Student: This site on GTP cyclohydrolase 1 feedback regulatory protein sets greasy strands beside hydroxyl groups, acids and a loop bearing arginine and phenylalanine. How can a helical minibinder satisfy such mixed chemistry?

The target is: MPYVLISTLIRLEIGPTIVGDEHSDVALMKELGATLHHRAGNPFKEWSVEDPPRIVLDKLEVLGYKLVGTTGIGQTAIWTLHKP

The starting binder is: SERELREILARLRRTLREIRRRARGADALELLIVGHAVRMAARHGQDALEAARREFPGSPLGPELERVIEEYHRLSAELFRAYAEREARERNS

Computed backbone of the complex, before any changes:
């Protein structure tokens, strides 16, 4: 199931954008220019880029991903994309 | 300010309840989405905890943030397991 979720914590116009987790496709993460981080105090890893969400969405469109939907949960905006 | 950090704590508690509600009856895609939201909220919480420890070390704010972050970590693990179980069923159908 090739769903990709990206999200931002605060504002849509600035980065960083979270683009993956420890189970994400590493080749895709590298194509997005993402780096893997393990924040002290959290038991999970995440991939992030400095690009804002708009730029990440543009890159994903070039790679063949289509936007499926957007939602907000708490302070987090989340975009869900799928590559057929 | 300490007031701002307390507002973040209140939001983390509300968001936790919202995620738990959405997770009940969620399909695989919804579980993935709410699981991602849990991790993002835990990140916000960790930032707030570090600020609380640095700026207001005698306040109960730090321990309160620690407890809610721990709930997010437990929920993250639960949602990931639920997602993985549904993925396995979908592959087999």
């Amino acid at each position: 199931m090739p769903y990709v979720l990206i999200s931002t914590l605060i504002r849509l116009e600035i980065g960083p954008t979270i683009v993956g987790d420890e189970h994400s496709d590493v080749a895709l993460m590298k194509e997005l220019g993402a780096t893997l981080h393990h924040r002290a105090g959290n038991p999970f890893k995440e991939w992030s880029v400095e690009d804002p969400p708009r730029i990440v969405l543009d890159k994903l469109e070039v790679l063949g991903y289509k936007l499926v939907g957007t939602t907000g949960i708490g302070q987090t905006a989340i975009w869900t994309l799928h590559k057929p | 300010s300490e007031r701002e950090l307390r507002e973040i704590l209140a939001r983390l508690r509300r968001t936790l309840r919202e995620i738990r509600r959405r997770a009940r009856g969620a399909d695989a895609l919804e579980l993935l989405i709410v699981g991602h939201a849990v991790r993002m909220a835990a990140r916000h919480g960790q930032d707030a905890l570090e600020a609380a420890r640095r700026e207001f070390p005698g306040s109960p704010l730090g321990p309160e943030l620690e407890r809610v972050i721990e709930e997010y970590h437990r929920l993250s693990a639960e949602l990931f397991r639920a997602y993985a179980e549904r993925e396995a069923r979908e592959r087999n159908s």

Tutor: Each variant probes that by mutating the template, meaning the best design so far. All structures and outcomes here are computed, not measured.

Student: What comes of glutamine in place of the binder's His44, which grazes target Leu9 from helix 2?

Tutor: It is predicted to be neutral, so the template stands. Gln44 brushes target Gln75 instead, apparently trading one marginal contact for another.

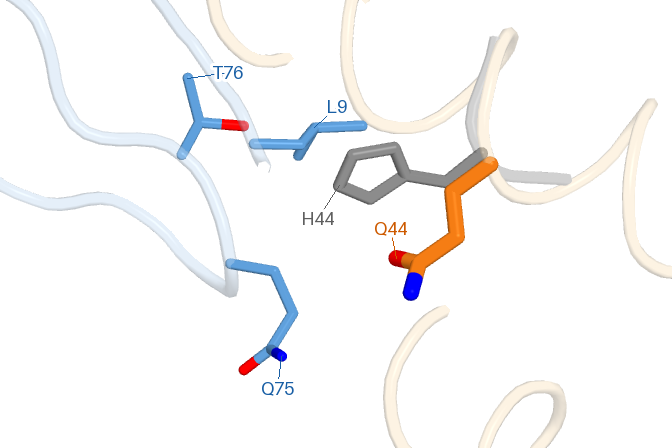
Glutamine (orange) in place of His44 (gray), with target Leu9, Gln75 and Thr76 in blue. Here and below, any dashes link polar atoms that lie close in one sampled model; a bond that most other predictions lack is treated as absent in the text.

Student: What about tyrosine in place of both Val34 and Arg39, leucine in place of Arg43 and tryptophan in place of His44? The arginines pair with target Glu22 and Glu46; the others graze target Ile73 and Leu9.

Tutor: The calculation strongly disfavors this variant, and it is dropped. It cannot be placed reliably on the target, so blaming lost salt bridges is only a guess.

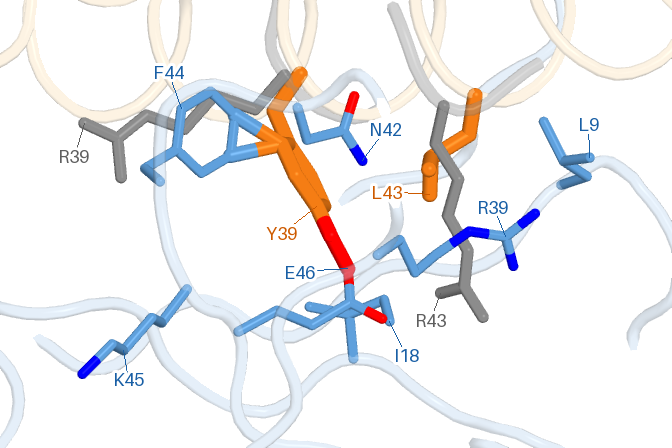
Tyrosine in place of Arg39 and leucine in place of Arg43, near target Phe44 and Glu46.

Student: Take alanine in place of Ile19 and Glu87, arginine in place of Gln46 and asparagine in place of Glu50. Ile19 meets target Ile73, Gln46 and Glu50 engage the target's own Arg39, and Glu87 has no lasting partner.

Tutor: The set is predicted to be neutral and is not kept. Ala19 and Asn50 lose contact, while Arg46 hydrogen-bonds to the backbone of target Gly41, perhaps compensating.

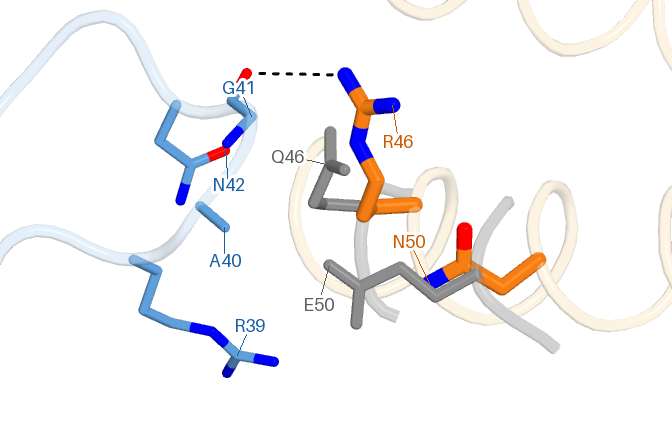
Arginine in place of Gln46 and asparagine in place of Glu50, near target Arg39 and Gly41.

Student: And arginine in place of Ile19, proline in place of Arg22, serine in place of Asp47 and aspartate in place of Glu87? The first two rest on target Ile73, and Asp47 pairs with target Arg39.

Tutor: This underperforms badly in silico and is discarded. No trustworthy complex emerges; proline may disrupt helix 1, but its effect is not isolated.

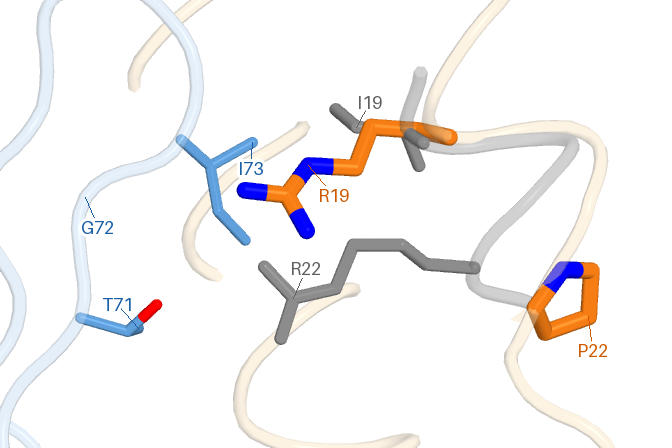
Proline in place of Arg22 and arginine in place of Ile19, overlaid on the earlier pose near target Ile73.

Student: How does glutamate in place of Phe80 fare? That helix 3 ring lies against target His23.

Tutor: It is predicted to be beneficial and enters the template. Glu80 only skims that histidine, while binder Leu32 gains target Tyr3. A polar residue may suit this edge, though the contacts explain little.

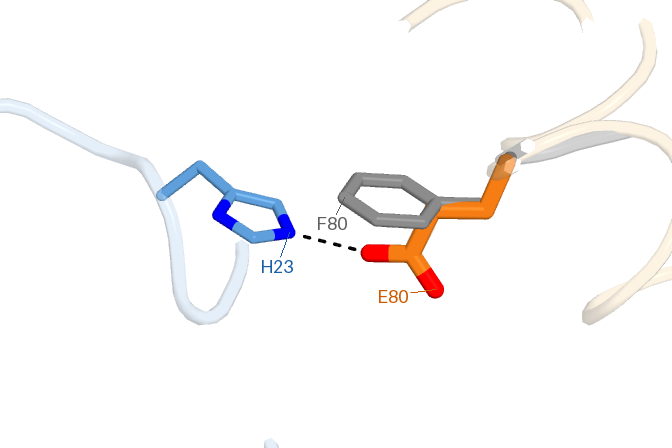
Glutamate in place of Phe80, beside target His23.

Student: What of glutamate in place of Arg11, which hydrogen-bonds to target Gln75 from helix 1?

Tutor: The calculation is indifferent, and the template stays. Glu11 keeps the bond, plausibly because an amide can partner either charge.

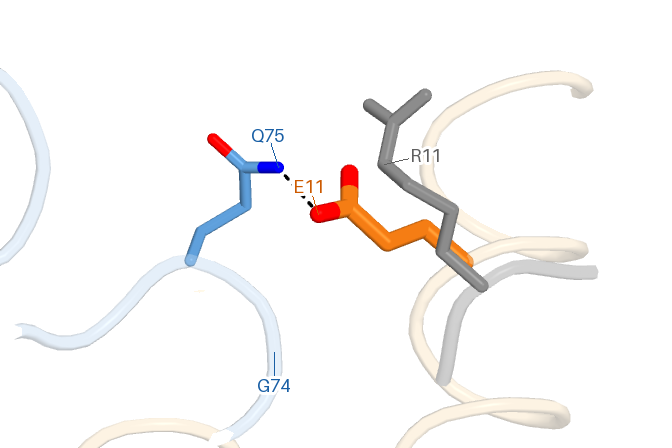
Glutamate in place of Arg11, near target Gly74 and Gln75.

Student: Consider tyrosine in place of Arg22, leucine in place of His36, tryptophan in place of His73 and threonine in place of Glu80. The first three hydrogen-bond to target Thr71, Ser7 and Asn42 respectively; Glu80 skims target His23.

Tutor: The variant underperforms in silico and is set aside. Much of the packing survives, but those hydrogen bonds vanish, suggesting that bulk cannot replace polar pairing.

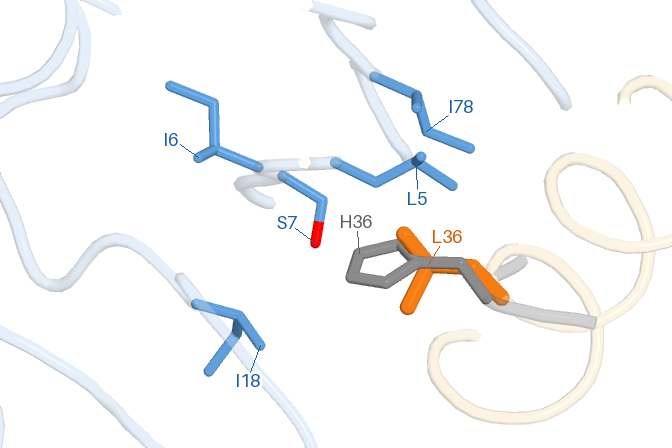
Leucine in place of His36, among target Leu5, Ser7 and Ile78.

Student: Suppose we have aspartate in place of Glu18, leucine in place of Val34, proline in place of Arg43 and tryptophan in place of Glu50. The first two graze target Ile73; the others form salt bridges with target Glu46 and Arg39.

Tutor: That is predicted to be deleterious and is not adopted. Pro43 and Trp50 touch the target's loop, but the bridges are gone. Their loss, or proline straining helix 2, could be responsible.

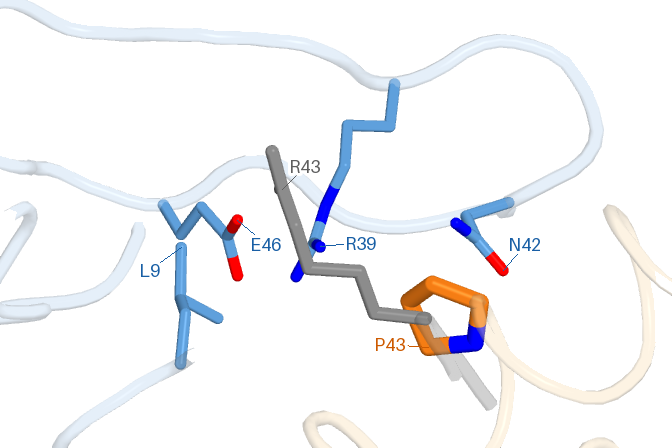
Proline in place of Arg43, near target Arg39, Asn42 and Glu46.

Student: What about arginine in place of Ile33, which sits loosely over target Leu5, Ile78, Thr80 and their neighbors?

Tutor: It outperforms the template by a wide margin in silico and replaces it. Arg33 lies against target Leu5 and Ile78 and hydrogen-bonds to target Thr80. Its long stem probably covers the greasy patch while its tip reaches the hydroxyl.

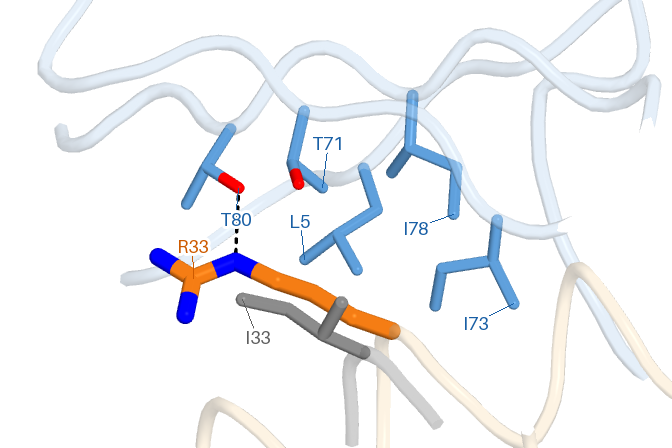
Arginine in place of Ile33, over target Leu5, Ile78 and Thr80.

Student: Then lysine in place of Arg22, histidine in place of Arg33, asparagine in place of Asp47 and methionine in place of Glu50? Beyond Arg33's contacts, these involve hydrogen bonds to target Thr71 and Gly72 and salt bridges to target Arg39.

Tutor: They are heavily disfavored by the calculation, so the template holds. Lys22 loses its hydrogen bonds, His33 keeps target Thr80 but leaves the greasy patch, and target Arg39 trades its bridges for a hydrogen bond with Asn47. Any of these might contribute.

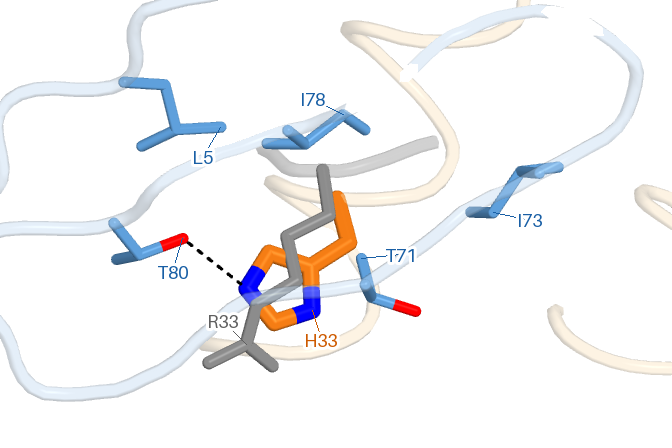
Histidine in place of Arg33, near target Leu5, Thr71 and Thr80.

Student: How about glutamate in place of Arg11, methionine in place of Leu32, isoleucine in place of Val34 and glutamine in place of His44? Arg11 and Leu32 contact target Gln75 and Leu5; Val34 and His44 brush target Ile73 and Gln75.

Tutor: The calculation favors this variant, and all four mutations join the template. Gln44 settles against target Leu9, the others keep their partners, and binder Glu80 and Tyr83 close on target His23. Small adjustments may add up, since Glu11 and Gln44 each look neutral alone on earlier templates.

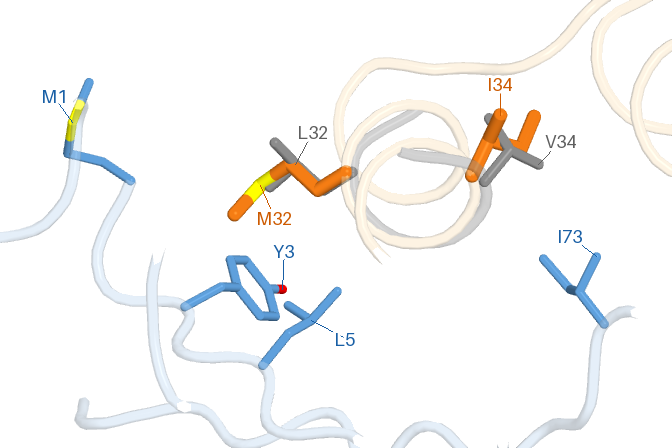
Methionine in place of Leu32 and isoleucine in place of Val34, near target Leu5 and Ile73.

Student: And tryptophan in place of Arg22, leucine in place of Met32, glutamate in place of Arg39 and glutamine in place of Asp47? Binder Arg39 now bridges target Asp21 and Glu46; the others engage target Thr71, Leu5 and Arg39 respectively.

Tutor: The combination is predicted to be severely deleterious and is rejected. No dependable binding arrangement appears. Glutamate facing target acids may be repelled, though other mutations accompany it.

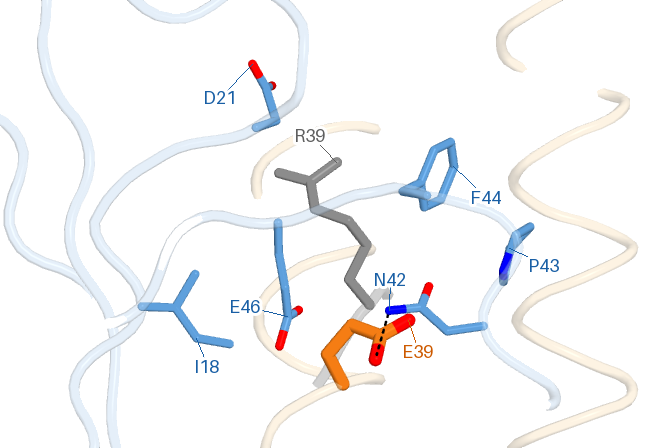
Glutamate in place of binder Arg39, near target Asp21, Phe44 and Glu46.

Student: What happens with glutamine in place of His73, which hydrogen-bonds to target Asn42 and leans on target Pro43?

Tutor: It underperforms in silico, so histidine stays. Gln73 keeps both contacts and adds a bond to the backbone of target Gly41. The cost may lie elsewhere, as binder Gln46 loses some hold on that loop.

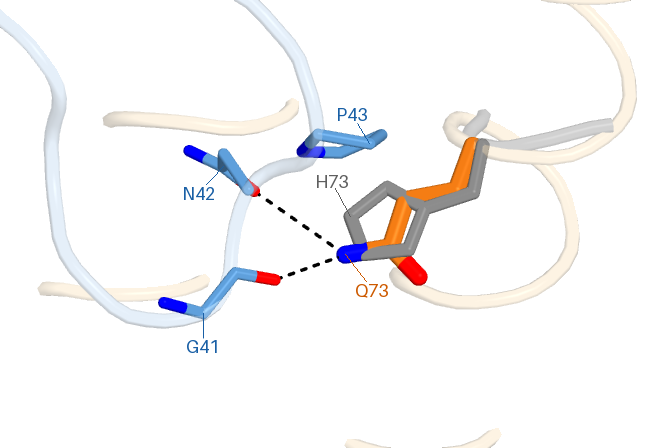
Glutamine in place of His73, beside target Gly41, Asn42 and Pro43.

Student: And threonine in place of Ala42, which sits against target Phe44?

Tutor: It performs about equally in silico and is not retained. Thr42 meets the same ring, so there seems to be room for a slightly larger residue.

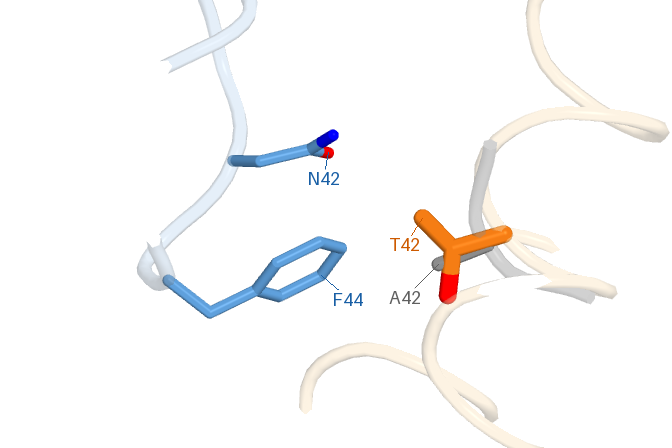
Threonine in place of Ala42, near target Asn42 and Phe44.

Student: What about methionine in place of binder Arg39, which lies on target Phe44 while pairing with target Asp21 and Glu46?

Tutor: The calculation disfavors it sharply, and arginine remains. Met39 still touches target Asp21 and Phe44 but forms no salt bridges. As a lone mutation, it points to the charge as what matters.

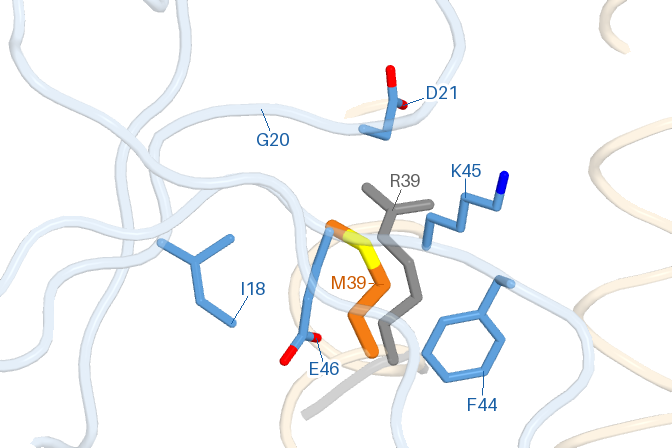
Methionine in place of binder Arg39, near target Asp21, Phe44 and Glu46.

Student: How does glutamine in place of Glu11, which contacts target Gln75, compare?

Tutor: It is predicted to be neutral, leaving the template unchanged. The contact persists, as with arginine and glutamate, so charge seems unimportant here.

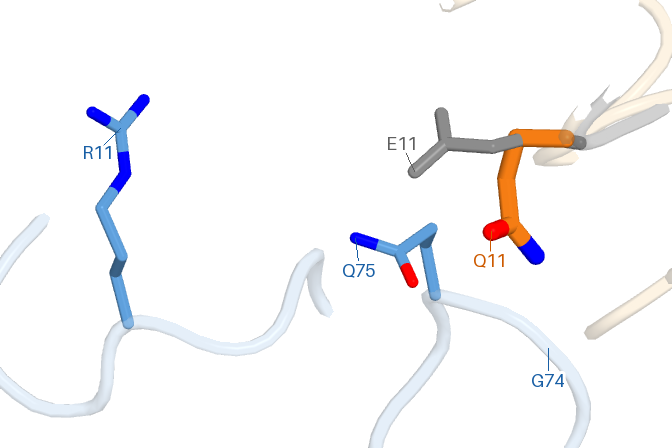
Glutamine in place of Glu11, near target Gly74 and Gln75.

Student: Which design comes out best overall?

Tutor: The template carrying Glu11, Met32, Arg33, Ile34, Gln44 and Glu80, which far outperforms the starting binder in silico: SERELREILAELRRTLREIRRRARGADALELMRIGHAVRMAARQGQDALEAARREFPGSPLGPELERVIEEYHRLSAELERAYAEREARERNS

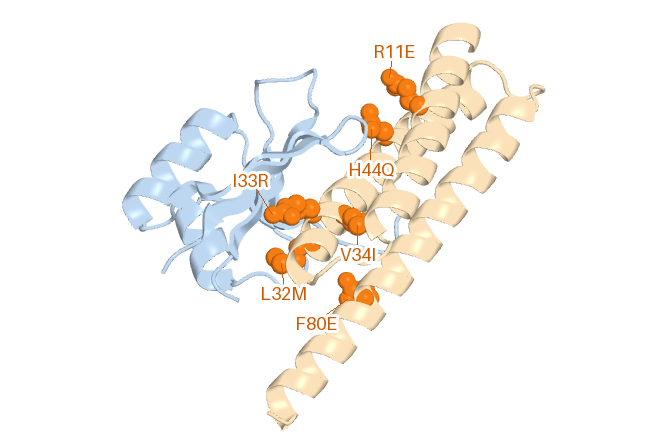
The final complex, with the target pale blue, the binder pale orange and side chains differing from the start as orange spheres.

Student: So what does this target want from a binder?

Tutor: The predictions favor a helix 2 that combines packing with polar pairing. The clearest cases are arginine at 33, spanning target Leu5 and Ile78 to reach Thr80, and arginine at 39, crossing target Phe44 to meet Asp21 and Glu46. On helix 3, they prefer histidine to glutamine at 73 and glutamate to phenylalanine at 80.

With less certainty, since the mutations come in groups, they favor keeping binder Arg22 and His36 for hydrogen bonds, Arg43 for target Glu46, and Asp47 opposite target Arg39. Binder positions 11 and 42 look tolerant. The predictions argue against removing the positive charge at binder position 39 and, more tentatively, against prolines within helices or trading paired polar groups for hydrophobic bulk.